Side-chain swaps in an antibody Fv against a TRASH domain protein

The target was a TRASH domain-containing protein, or possibly one domain of it, from an unclassified Candidatus Omnitrophota bacterium. Its site combined a partly acidic helical surface with neighbouring loops.

Target sequence: MSHEGHGKASQEKSAAIDAGNKICPVTGEEIDEVAKATYEYEGKIYNFCCAGCIDEFKKEPQKYIDKVIQELESAKDAT

Starting Fv: VH: EVQLLESGPGLVKPSQTLSLTCTVSGGSISSKSYFWSWIRQHPGKGLEWIGYIWFGDSTDYNPSLKSRVAMSVDTSKNQFSLTLSSVTAADTAVYYCAREDPKKSAFDIWGQGTLVTVSS VL: DIQMTQSPSSLSASVGDRVTIACRASQSVEKFLNWYQQKPGKAPKLLIYAASNLESGVPSRFSGSGSGTDFTLTISSVRPEDFATYFCQQQQDFPATFGQGTKVDIK

Computed backbone of the complex, before any changes:
Amino acid sequence: MSHEGHGKASQEKSAAIDAGNKICPVTGEEIDEVAKATYEYEGKIYNFCCAGCIDEFKKEPQKYIDKVIQELESAKDAT
Amino acid sequence: EVQLLESGPGLVKPSQTLSLTCTVSGGSISSKSYFWSWIRQHPGKGLEWIGYIWFGDSTDYNPSLKSRVAMSVDTSKNQFSLTLSSVTAADTAVYYCAREDPKKSAFDIWGQGTLVTVSS
Amino acid sequence: DIQMTQSPSSLSASVGDRVTIACRASQSVEKFLNWYQQKPGKAPKLLIYAASNLESGVPSRFSGSGSGTDFTLTISSVRPEDFATYFCQQQQDFPATFGQGTKVDIK
């Protein structure tokens, strides 16, 4: 019965986990605080530089999730 | 310095296909860093976003026009193009090409615009 | 689609006046609201992006404020070159949509 959708930028019942990516998986650019956009997908919040980037993500989610994973793996090595 | 310039016929007859090309200089249309859009403005009216093309072949179009619109790229000429089929007088407008900078979420560079008139 | 409504549709101002233009979105666009200036026969020119950020080369007399649904463009002291039509535009959701424009004329 509680199959309602998730809310973005919300403290609703179902809190998604921030994926923590600092690089837009679509453009490959660092995400600027000024225009940062987010999208919740399968319990995680992914970070993007624009609405068009989210539109591209929706076309092939796993492709861009793999890029987020690669970024986060590389960031552990850089520290 | 990136510049955009629209080209194509200024007069199109009803039911025909409108075709426009945007030539980009000073930057590459093959980059993942920018989105490339067409935007039109009817005389004395507001602006209407038509669609974008990204990274050579990924497109999305305004639902109001989606059934009649196609966009494509010619990377060898650094150009992107618009076709709008089955035109009527309602499609008479100034057509602009524009670059979207994702870091701004805004159209930061525009072509000069080209008037397309649909008339018998 | 997110509807963008500007007010007023037109206004008259004298050089040196403070001018404000309002833009309202039919639903929240967060900070993803841009302002453009258009002079007759010319393409729009980006002034403000992400509600309040001044585009490079734009004079500091232009400023933007607001978030969510209500936004304002302000010209602190109008100059002769500022007589133009101004458009707001949201980039929160597709399709991108524009306000109907506000014409600023010389009084």

Binder residues are labelled HC (heavy chain) or LC (light chain); unlabelled residues belong to the target. Numbering is sequential along each chain. Every structure and effect reported here was computed, not measured. The starting design served as the first lead.

(1) HC Y52->W in CDR-H2 was paired with LC F32->L in CDR-L1. The tyrosine had hydrogen-bonded to D55 and E56 and rested against E56, while the phenylalanine lay against A35 and A37. Grafting both onto the current lead greatly loosened its predicted grip. No reliable pose emerged, and either swap could have been responsible.

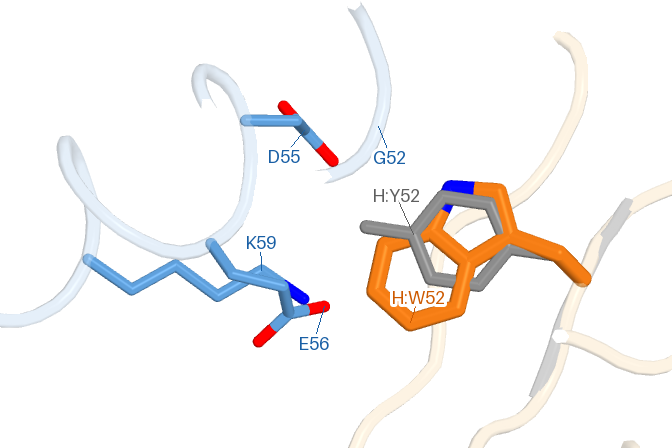
HC Y52->W overlaid on the earlier pose near G52, D55, E56 and K59, with the old side chain gray, the new one orange and target residues blue. Only one of the repeated predictions is pictured each time, with dashes for its possible hydrogen bonds; a bond that most other predictions lack is treated as absent in the text.

(2) HC S58->Y replaced a CDR-H2 serine that hydrogen-bonded to E56 and K59. With this swap, the binder was expected to bind far less tightly. The complex could not be modelled with confidence. A bulky ring probably could not fit where the short serine reached both partners.

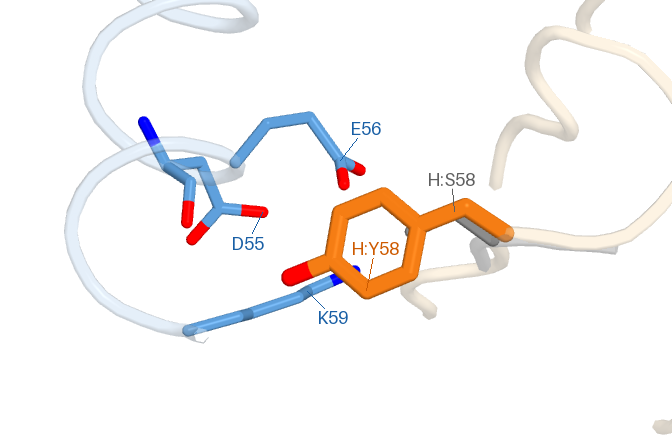
HC S58->Y overlaid on the earlier pose beside D55, E56 and K59.

(3) HC Y52->D was combined with HC K104->R in CDR-H3. The tyrosine had bonded to D55 and E56, whereas the lysine only grazed A35. Predicted affinity was sharply reduced, and the pose was uncertain. Aspartate facing two acidic residues was a plausible cause, although the swaps were not separated.

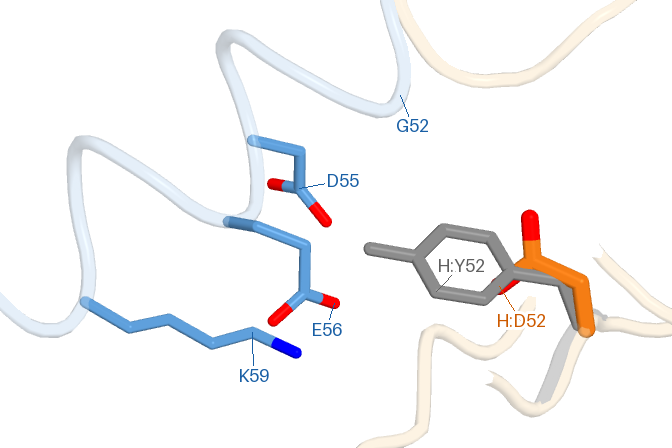
HC Y52->D overlaid on the earlier pose near G52, D55, E56 and K59.

(4) HC K32->E reversed the charge of a CDR-H1 lysine lying near the similarly charged K67. The swap weakened the lead's predicted hold, and no dependable pose was found. Any attraction to K67 was apparently outweighed, perhaps by the surrounding acidic surface.

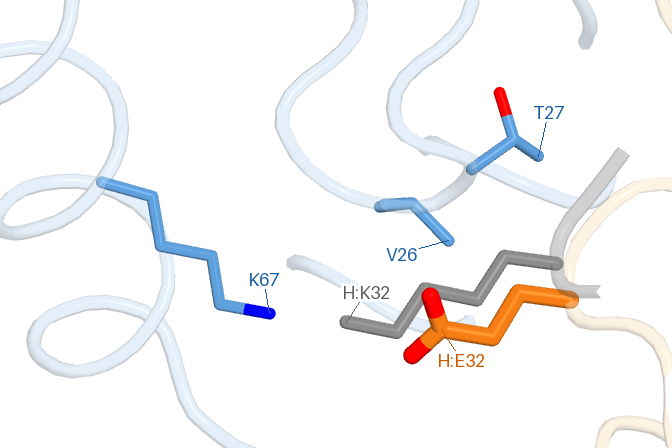
HC K32->E with V26, T27 and K67.

(5) HC D60->M removed a CDR-H2 negative charge close to D55. The variant was expected to bind about as tightly as the current lead and was not kept. Methionine settled against D55 and K59, but the HC Y52 bond to D55 disappeared, as did packing of LC K31 on V34 and LC F94 on A51. Gains and losses may have cancelled.

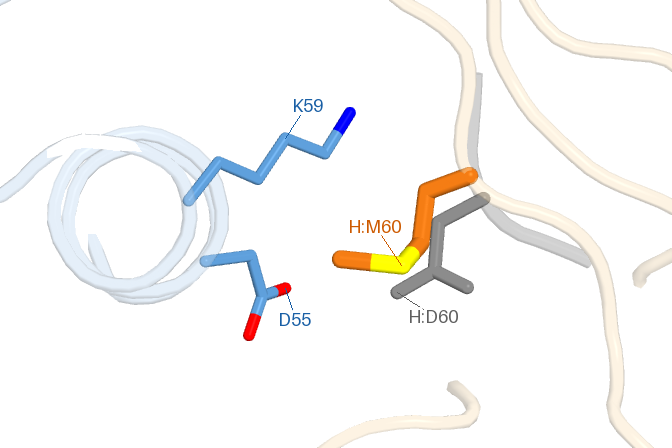
HC D60->M with D55 and K59.

(6) HC S105->L enlarged a CDR-H3 serine that lightly brushed A35, C49 and C50. Computed affinity fell steeply, and the Fv could not be placed reliably. The serine probably occupied a space too narrow for leucine.

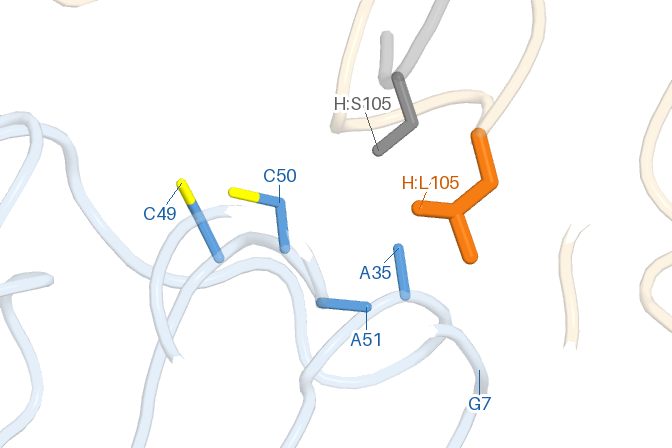
HC S105->L with A35, C49, C50 and A51.

(7) HC K32->Y put an aromatic ring in place of the lysine near K67. This greatly loosened the predicted grip and left no trustworthy pose. As with glutamate, removing the like-charge pairing did not help, suggesting that the lysine's charge or flexibility was useful.

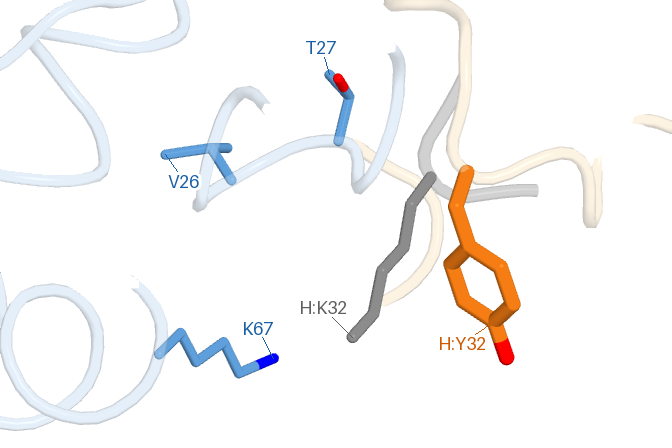
HC K32->Y overlaid on the earlier pose near V26, T27 and K67.

(8) HC Y52->W was paired with LC F32->W, enlarging the rings that had contacted D55 and E56, and A35 and A37, respectively. The binder was expected to bind much less tightly, and its pose was unresolved. HC Y52->W, shared with variant 1, was a suspect because it removed the bonding hydroxyl, but LC F32 had also changed both times.

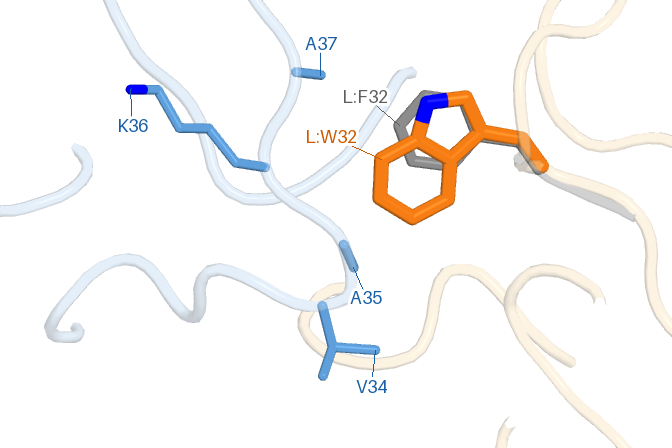
LC F32->W overlaid on the earlier pose near V34, A35, K36 and A37.

(9) HC D101->R reversed the charge of a CDR-H3 residue with no stable target contact. Predicted affinity improved, and this variant became the current lead. Arginine formed a salt bridge with E29, against which HC K103 now packed. HC D60 paired with K59 but also approached E56, while HC F35 lost G52 and C53, and HC Y52 lost its bond to D55. A long, positive side chain reaching the acidic loop probably explained the gain.

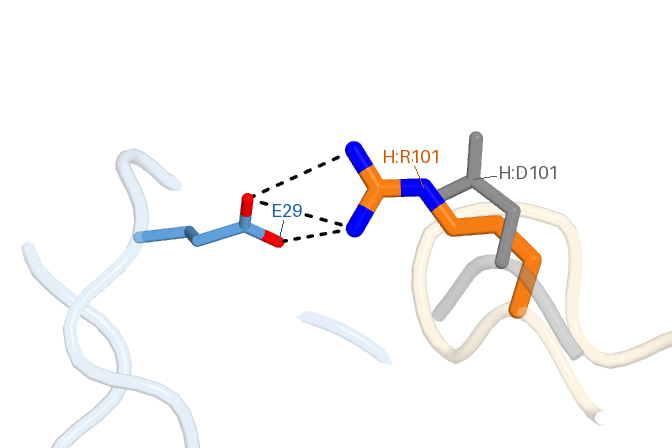
HC D101->R with E29.

(10) HC D60->N was combined with HC E100->F in CDR-H3. The aspartate had formed a salt bridge with K59 while lying near E56; the glutamate had no consistent contact. Grafting both onto the current lead strengthened its predicted grip, and both were carried forward. Asparagine only skimmed D55, and phenylalanine C50. New packing joined HC W54 to Y64, HC P102 to C53 and LC F94 to G52, although HC F35 left E56. Shedding two negative charges may have suited this acidic site, but neither swap could be credited alone.

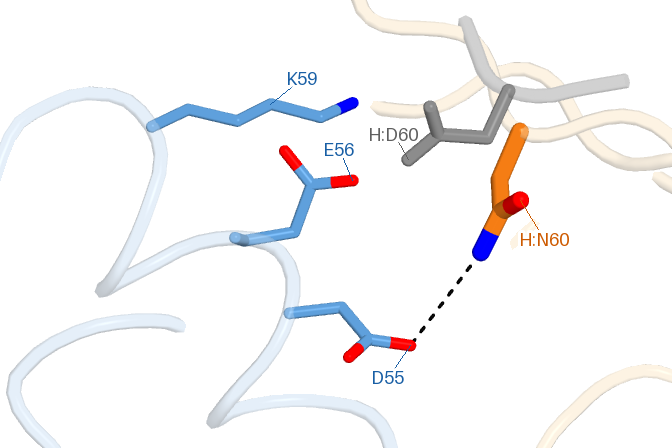
HC D60->N with D55, E56 and K59.

(11) HC K32->R replaced the lysine, which by now rested on T27 while remaining near K67. The variant was expected to bind about as tightly, so the lead was unchanged. Arginine kept the T27 contact and lay near both K63 and K67. Another long, positive side chain seemed to serve equally well.

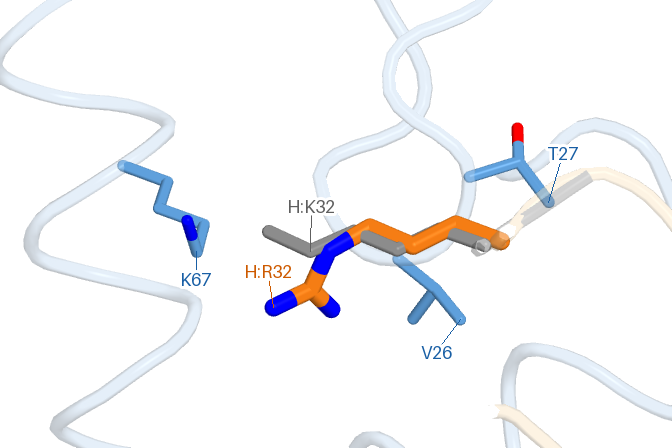
HC K32->R with V26, T27 and K67.

(12) HC K32->R was combined with HC Y52->D. The lysine had touched T27, and the tyrosine had both packed against and bonded to E56. Computed affinity was reduced. Arginine retained T27, but aspartate made no lasting contact. HC N60 bonded to E56 and K59 and HC F35 regained E56, while HC W54 lost Y64 and LC F94 lost G52. Since arginine alone had been neutral, the likely cause was replacing the ring with a short acid facing an acidic helix.

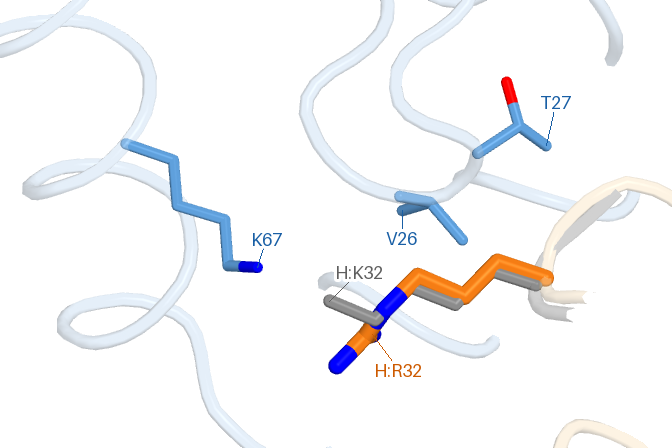
HC K32->R with V26, T27 and K67.

(13) HC F107->Y added a hydroxyl to a CDR-H3 residue that did not steadily touch the target. The swap tightened the modelled grip, making this variant the current lead. Tyrosine had no stable contact either, but HC F35 now packed against E56, HC F100 against C50 and LC F94 against D55. The effect was presumably indirect, perhaps through loop positioning.

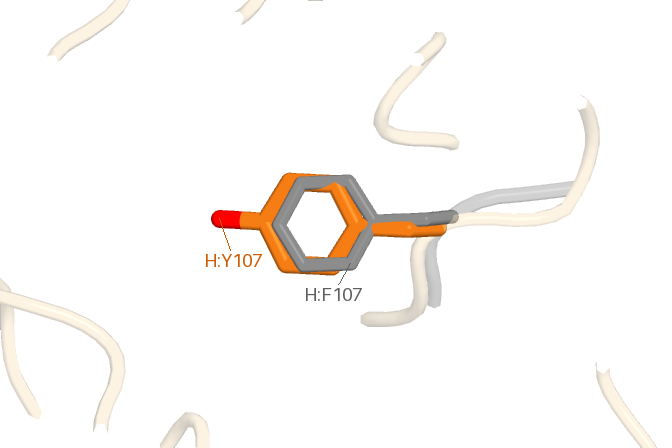
HC F107->Y, with no target residue close enough to be drawn.

(14) HC K32->R was made in the updated lead, where the lysine still touched T27 near K67. Binding was expected to be about as tight, and the swap was not kept. Arginine reproduced both relationships, consistent with the two basic residues being interchangeable here.

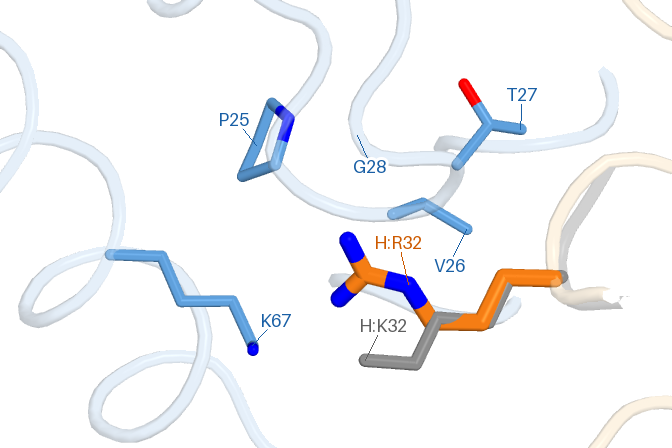
HC K32->R with V26, T27, G28 and K67.

(15) HC K32->N substituted a short, neutral amide for that same lysine beside T27 and K67. Predicted affinity declined, and the lead stood. Asparagine still touched T27, but neighbouring HC S33 lost its hydrogen bond to E29. A long, basic residue may have helped hold CDR-H1 against the acidic loop.

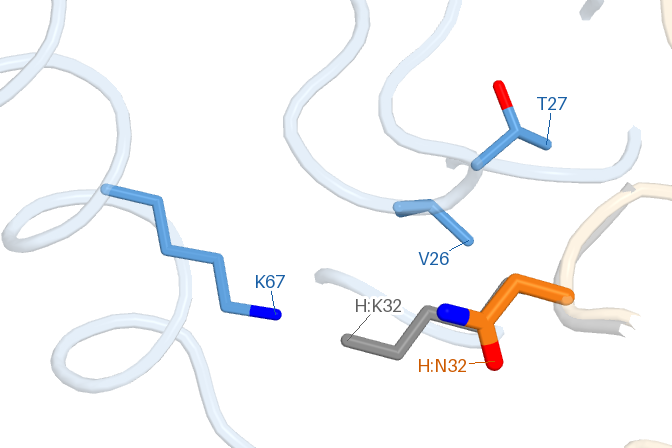
HC K32->N with V26, T27 and K67.

The best design was variant 13, carrying HC D60->N, HC E100->F, HC D101->R and HC F107->Y. It had a confidently modelled interface and was predicted to bind far better than the start.

Final Fv: VH: EVQLLESGPGLVKPSQTLSLTCTVSGGSISSKSYFWSWIRQHPGKGLEWIGYIWFGDSTNYNPSLKSRVAMSVDTSKNQFSLTLSSVTAADTAVYYCARFRPKKSAYDIWGQGTLVTVSS VL: DIQMTQSPSSLSASVGDRVTIACRASQSVEKFLNWYQQKPGKAPKLLIYAASNLESGVPSRFSGSGSGTDFTLTISSVRPEDFATYFCQQQQDFPATFGQGTKVDIK

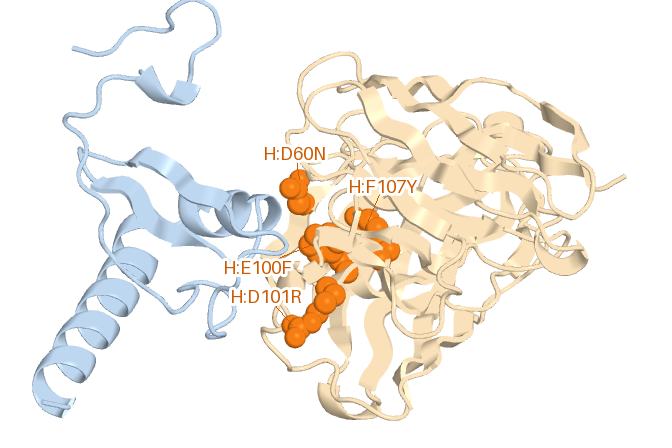
The final complex, with the target pale blue, the binder pale orange and side chains differing from the start as orange spheres.

Overall, the predictions favored positive and polar partners for the acidic loop: HC R101 and HC S33 at E29, and HC K103 at D32. Along the helix, they favored aromatic HC F35, HC Y52 and HC W54 against E56, with small, neutral HC S58 and HC N60 supplying hydrogen bonds. HC F100 and HC P102 covered C50, while LC K31, LC F32, LC Y49 and LC A50 covered V34 and A35, although several of these contacts were never tested individually. Lysine or arginine was preferred at HC 32 despite nearby K67, and tyrosine at HC 107. The predictions argued against bulky residues at HC 58 and HC 105, an acid at HC 52 or HC 101, and loss of the positive charge at HC 32.